The target is a FAS1 domain-containing protein from Azospirillum.

Target sequence: MARTRNLVTIERVAEILGEDVEWLIDIAIELEPEDGCLTVFGPAEQCFYAFTEDGVENLKELIQIHRTGH

Starting binder: RRRYRRLRRRLFRLRRRFRRRFGRPLYLVHDAARGLYAAFVAAADAERVDSFDADGLLAVASSMEVVLDRLEYYIDNGGEEDFDVSEYDFNQ

Predicted complex (target, then binder):
């Protein structure tokens, strides 16, 4: 039973949260790897973000700050 | 910087070899906080990747070059390599 943990891609996070992915990319720039925002290199020279559990929670907090100023 | 570009080109070539041999795409994740690189294989028919999990994890190391060496060995040996990656946890 191991610690089978998923990284969730920014495309999937945007879908789950109902947010615009291009906007989330702009917000995610403010996160550091220590915050759970990791860089992925994929086929066709793709480069995108994926998130740990902590990364998703931190992204949610940033989204709230940007929308409400709180 | 020149070393990073060389490794990126090597990754590109290895990814194509992997796709050709096994029909599945490779992704490389950089865990900068831990100083690790992790290689994942995705499902064969996926046009978009939603997540990476332990079932797809092929190799983990602190050096991108080491990860690429292990991937190349894996390809050359027909996918018979058994790297111990069971202890790696992105969330910890």
């Amino acid at each position: 039973m191991a610690r089978t943990r998923n990284l969730v891609t920014i495309e999937r996070v945007a879908e789950i949260l109902g947010e615009d992915v291009e906007w989330l990319i702009d917000i995610a720039i403010e996160l550091e790897p220590e915050d759970g925002c990791l860089t992925v290199f994929g086929p066709a020279e793709q480069c995108f973000y994926a998130f740990t559990e902590d990364g998703v929670e931190n992204l949610k907090e940033l989204i709230q700050i940007h929308r409400t100023g709180h | 910087r020149r070393r990073y570009r060389r490794l990126r080109r090597r990754l590109f070539r290895l990814r194509r070899r992997f796709r050709r041999r096994f029909g599945r795409p490779l992704y490389l994740v950089h865990d900068a906080a831990r100083g690790l690189y992790a290689a994942f294989v995705a499902a064969a028919d996926a046009e978009r990747v939603d997540s990476f999990d332990a079932d797809g994890l092929l190799a983990v190391a602190s050096s991108m070059e080491v990860v690429l060496d292990r991937l190349e060995y894996y390809i050359d040996n027909g996918g018979e390599e058994d790297f111990d990656v069971s202890e790696y946890d992105f969330n910890q």

Every structure and binding outcome here is a computer prediction, not a laboratory measurement.

## Trial 1: Two loop positions

P25D/A54N changes binder residues that graze the target's Pro43 and Arg5, respectively. Which is predicted to bind more tightly, the variant or the starting sequence?

The variant, which becomes the parent sequence. Asp25 settles against Pro43, while Asn54 only brushes Arg5. The closer fit at Pro43 may help, but either change could be responsible.

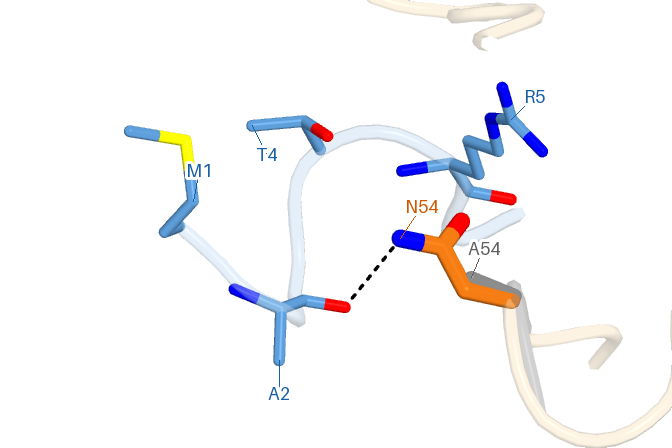
A54N near the target's Ala2, Thr4 and Arg5, with the old side chain gray, the new one orange and target residues blue. Each close-up shows one of several predicted models, with close polar atoms joined by dashes; a bond that most other predictions lack is treated as absent in the text.

## Trial 2: Leucine at 50

D50L/Y88F replaces Asp50, which pairs backbones with the target's Thr9 and rests against Arg12, and Tyr88, which has no stable contact. Does this improve predicted binding, or is it a liability?

It's a major liability. The binder shifts: Leu50 pairs with the target's Leu7 and contacts Val40 and Phe48, Arg48 takes over Thr9, and Phe88 hydrogen-bonds to Arg5 through the backbone. A hydrophobic side chain at 50 may pull the strand out of register.

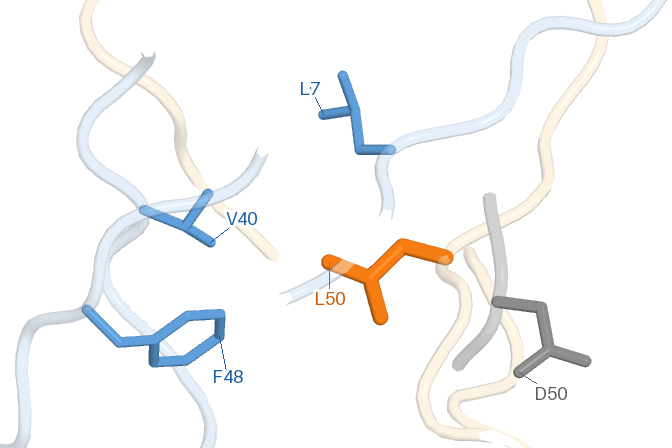
D50L by the target's Leu7, Val40 and Phe48, with the old binder laid onto the new pose.

## Trial 3: Across the loops

In D25G/A33I/V49S/D89T, the old residues meet the target at Pro43 (Asp25), Pro33 and Glu34 (Ala33), Thr9 (Val49) and, faintly, Thr4 and Arg5 (Asp89). Is this predicted to improve on the parent sequence?

No, it's a big step backward. The binder no longer finds a convincing placement, so contacts cannot tell us which change is to blame.

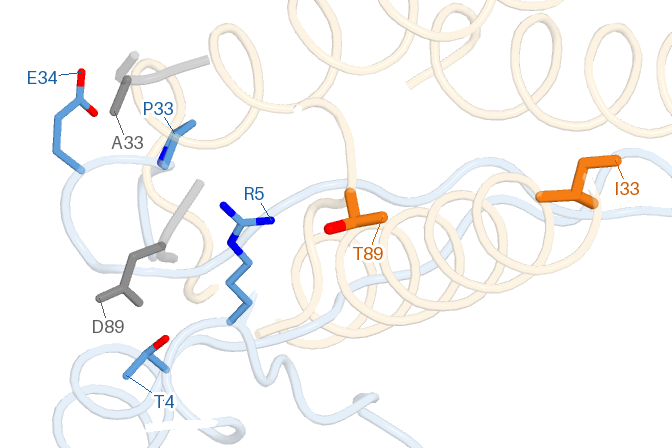
A33I/D89T laid onto the earlier pose, near the target's Thr4, Arg5, Pro33 and Glu34.

## Trial 4: Two lysines

L57K/E87K replaces Leu57, which has no lasting target contact, and Glu87, which skims the target's Arg5. Would we expect weaker binding?

No, comparable binding is expected, and the parent sequence stays. Lys57 hydrogen-bonds to the target's Asn6, while Lys87 makes no regular contact. An exposed hydrogen bond may gain little over bonding to water.

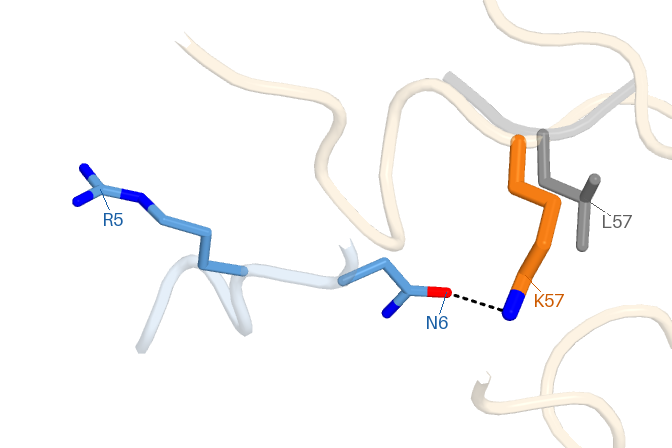
L57K beside the target's Arg5 and Asn6.

## Trial 5: Positions 25, 53 and 54

D25E/D53S/N54A changes Asp25, against the target's Pro43, and Asp53 and Asn54, both loosely near its Arg5. Which is predicted to bind more tightly, variant or parent sequence?

The parent sequence, by far. The variant has no reliable docking position. Both changes from trial 1 are replaced, which may matter, but contacts offer no explanation.

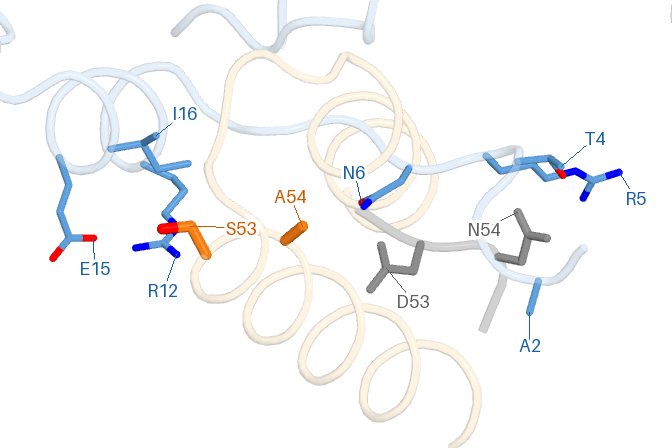
N54A/D53S laid onto the earlier pose, with target residues including Thr4, Arg5 and Asn6.

## Trial 6: Valine at 50

D50V/E87Q/N91R alters Asp50, the partner of the target's Thr9; Glu87, just reaching Arg5; and Asn91, which hydrogen-bonds to the backbone of Asn6 and Glu53. Does it help or hurt predicted binding?

It hurts badly. The binder moves, Val50 pairs with the target's Leu7, and Arg91 loses Asn91's bonds. The echo of trial 2 suggests that hydrophobic residues at 50 favor a different strand alignment.

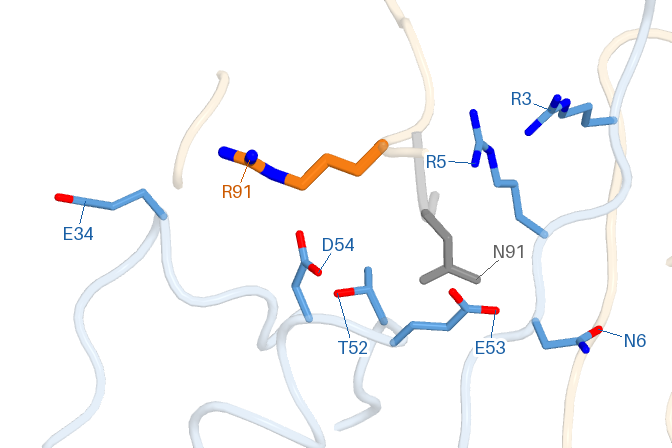
N91R among target residues including Arg5, Asn6, Thr52 and Glu53.

## Trial 7: The first helix

R15M/A46E/D53S replaces helical Arg15, which hydrogen-bonds to the backbone of the target's Phe41 and Gly42. Ala46 has no stable contact, and Asp53 grazes Arg5 and Asn6. Is the variant a predicted improvement?

Yes, and it becomes the parent sequence. Met15 lies against Phe41 and Gly42, and the binder's Leu11 now reaches Phe41 too. Glu46 and Ser53 contribute little contact, so covering that aromatic ring with nonpolar side chains is a plausible, though not isolated, cause.

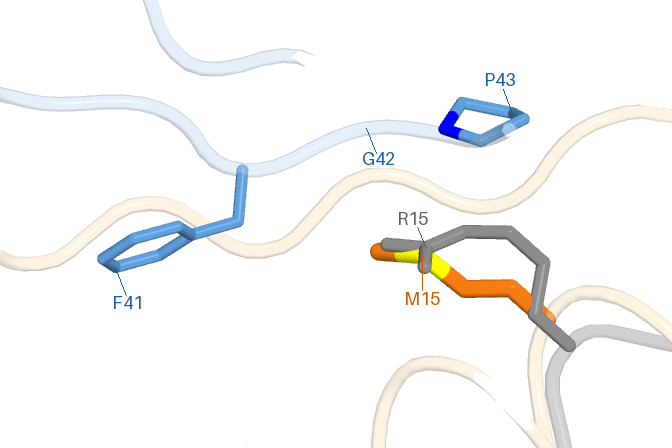
R15M at the target's Phe41, Gly42 and Pro43.

## Trial 8: Four scattered positions

Y37W/R70M/E81Y/E87P changes four binder residues, none in regular contact with the target. Should we expect weaker binding?

No, better binding is expected, and all four changes carry forward. Only Trp37 reaches the target, at Phe41, where its larger ring may extend the hydrophobic cover. The binder's Phe40 and Phe52 also gain contact with the target's Asn6, so indirect effects could share the credit.

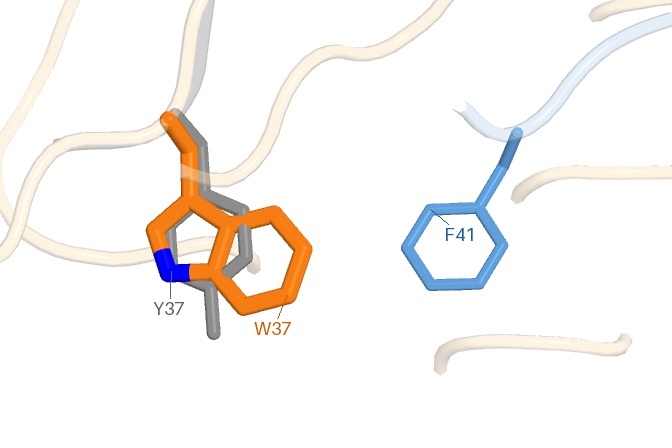
Y37W beside the target's Phe41.

## Trial 9: Two aspartates

D31Y/D55N replaces Asp31, a strand residue against the target's Leu38, and Asp55, which brushes Arg3. Which has the tighter predicted binding, variant or parent sequence?

The parent sequence. Tyr31 keeps Leu38 and adds Thr52, but Asn55 has no lasting contact, and binder bonds to the target's Thr4 and Asn6 disappear. Those losses may outweigh the ring's extra reach.

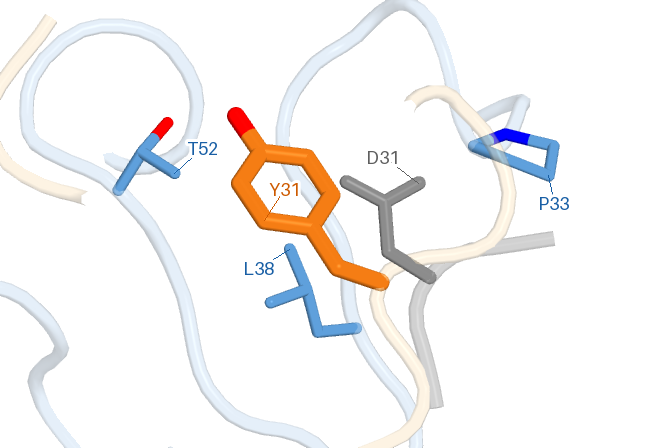
D31Y near the target's Pro33, Leu38 and Thr52.

## Trial 10: Methionine at 52

F12H/F52M/N54F/D55W includes Phe52, which sits against the target's Leu7, Thr9, Val40 and Phe48. Phe12 touches Glu45, Asn54 hydrogen-bonds to Thr4 and Asn6, and Asp55 skims Arg3. Is this a predicted gain or a liability?

A severe liability. His12 keeps Glu45, but Met52 retains only Leu7 and Val40, and neither Phe54 nor Trp55 engages. Methionine probably fills the hydrophobic patch less well, compounding the loss of Asn54's bonds.

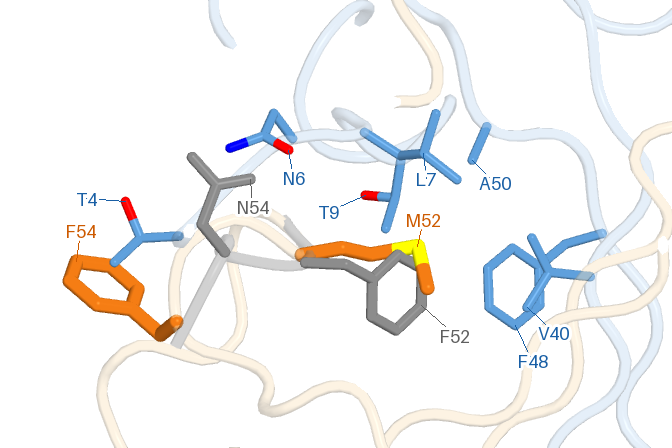
F52M/N54F with target residues including Asn6, Leu7, Val40 and Phe48.

## Trial 11: Helix, strand and tail

M15F/V29I/D55P/F90N changes Met15, on the target's Phe41 and Gly42; Val29, on Leu7, Leu38 and Val40; Asp55, near Arg3; and Phe90, on Leu7 and Leu38. Is an improvement predicted?

No, it's a step backward. Phe15 adds Pro43, Ile29 keeps the same neighbors and Pro55 makes no regular contact. Small, polar Asn90 leaves both target leucines, a likely cost.

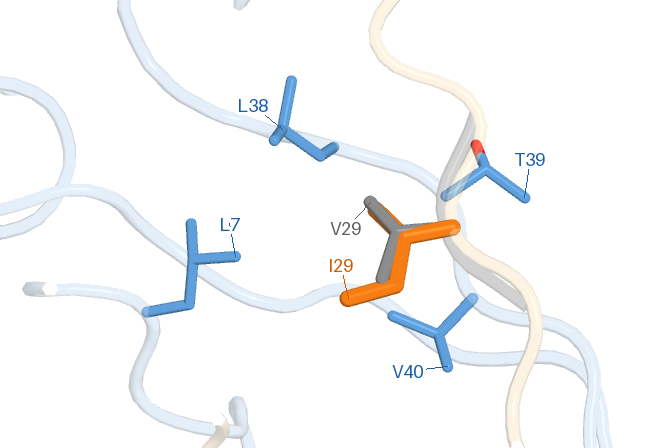
V29I against the target's Leu7, Leu38, Thr39 and Val40.

## Trial 12: Proline at 50

G23N/D50P/S53D/N91D replaces Asp50, paired with the target's Thr9, and Asn91, bonded to Asn6 and Glu53. Ser53 grazes Thr4 through Asn6, and Gly23 has no stable contact. Would we anticipate weaker binding?

Yes, much weaker binding is predicted. Asp53 meets Thr4, but Pro50 and Asp91 lose hold of the target. Proline lacks the backbone NH used in strand pairing, and the target's Glu53 may repel Asp91.

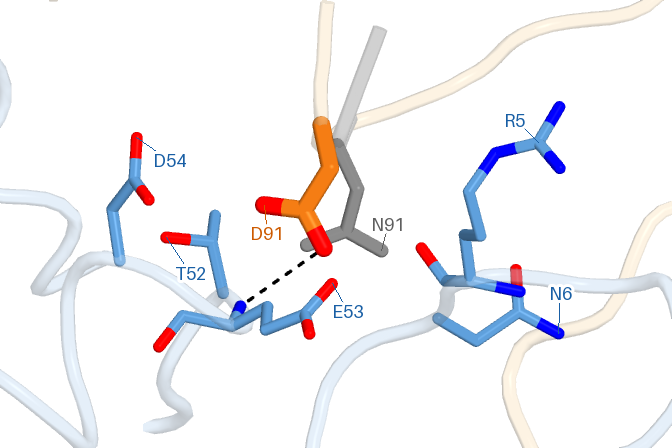
N91D near the target's Asn6, Thr52, Glu53 and Asp54.

## Trial 13: Lysine at 52

F52K/D55K replaces Phe52, on the target's hydrophobic Leu7, Val40 and Phe48, and Asp55, faintly touching Arg3. Which should bind more tightly in the prediction, variant or parent sequence?

The parent sequence, by a wide margin. Lys52 abandons the patch and its backbone pairing, and Lys55 makes no lasting contact. A new salt bridge from binder Arg16 to target Glu45 doesn't compensate. Burying a charge at 52 is probably too costly.

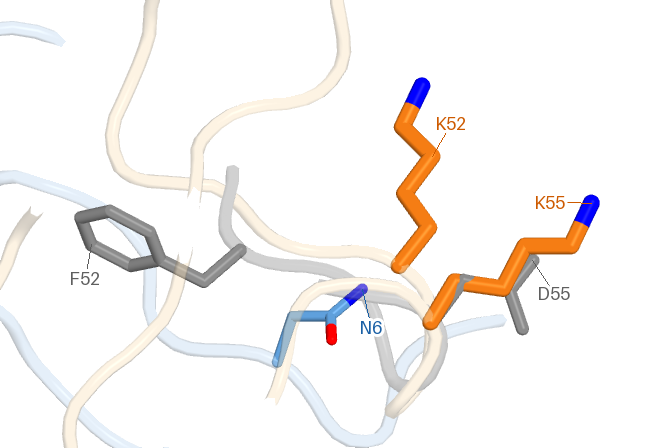
F52K/D55K near the target's Asn6, with the old binder laid onto the new pose.

## Trial 14: Histidine at 27

F12L/Y27H/N54Q/D55L includes Tyr27, which spans the target's Val40, Gly42, Pro43 and Phe48. Phe12 meets Glu45, Asn54 bonds to Thr4 and Asn6, and Asp55 brushes Arg3. Does predicted binding improve or suffer?

It suffers greatly. Leu12 and His27 keep the same partners, though histidine offers less nonpolar surface. Neither Gln54 nor Leu55 engages, suggesting that asparagine's shorter reach suits position 54.

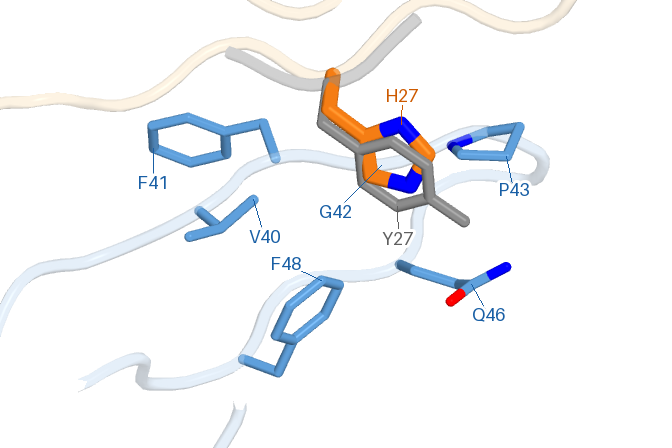
Y27H with target residues including Val40, Gly42, Pro43 and Phe48.

## Trial 15: Conservative swaps

F12Y/V29I/F40L alters binder Phe12, on the target's Glu45; Val29, on Leu7, Leu38 and Val40; and Phe40, on Asn6. Is this predicted to beat the parent sequence?

No, it falls behind. Tyr12 and Ile29 preserve their contacts, but Leu40 no longer reaches Asn6. Isoleucine might also crowd position 29, although both losing variants that contain it have other changes.

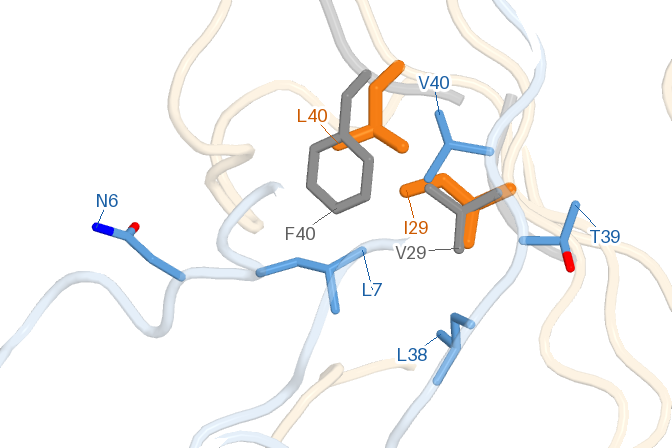
V29I/F40L near the target's Asn6, Leu7, Leu38 and Val40.

## Trial 16: Positions 33 and 87

A33Q/P87A replaces Ala33, tucked against the target's Pro33 and Glu34, and Pro87, which has no regular contact. Would we expect weaker binding?

Yes, weaker binding is predicted. Gln33 keeps only Glu34, and the binder's Phe40 and Phe52 lose contact with the target's Asn6. Glutamine may fit poorly, or removing proline may loosen the tail.

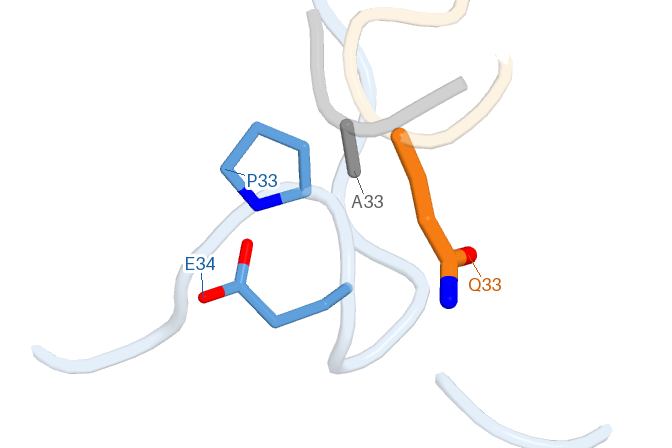
A33Q beside the target's Pro33 and Glu34.

## What this target wants

The best design comes from trial 8, with a confidently modelled interface and far better predicted binding than the start. It carries P25D/A54N, R15M/A46E/D53S and Y37W/R70M/E81Y/E87P.

Final binder: RRRYRRLRRRLFRLMRRFRRRFGRDLYLVHDAARGLWAAFVAAADEERVDSFSNDGLLAVASSMEVVLDMLEYYIDNGGEYDFDVSPYDFNQ

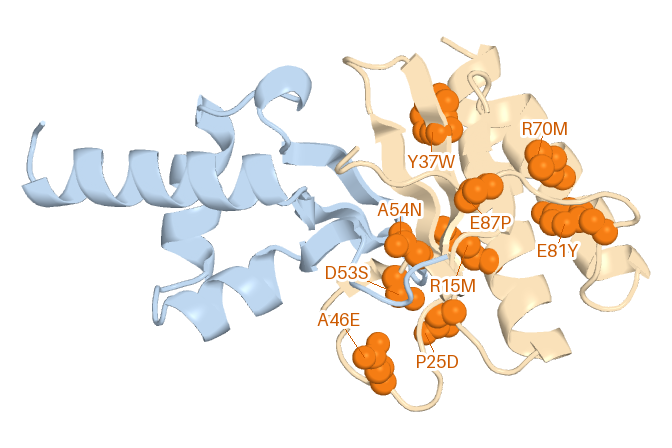
The final complex, with the target pale blue, the binder pale orange and side chains changed from the start as orange spheres.

Changes always came in groups, so individual preferences are inferences. The predictions favor backbone pairing in two places: binder Leu28 and His30 with the target's Phe41 and Thr39, and binder Asp50, Phe52 and Asn54 along the target's stretch from Thr9 back to Thr4.

They also favor hydrophobic cover. Binder Tyr27, Val29, Phe52 and Phe90 share the target's patch of Leu7, Leu38, Val40 and Phe48, while Leu11, Met15 and Trp37 surround its Phe41. At the edges, the binder does best with short polar residues at Asp25, Asp50, Asn54 and Asn91, a small Ala33 and an aromatic Phe40.

The changes to avoid, on these predictions, are hydrophobic residues or proline at 50, a charge or slimmer side chain at 52, bulk at 54 and a small polar residue at 90. New peripheral contacts don't appear to repay a disturbed strand pairing.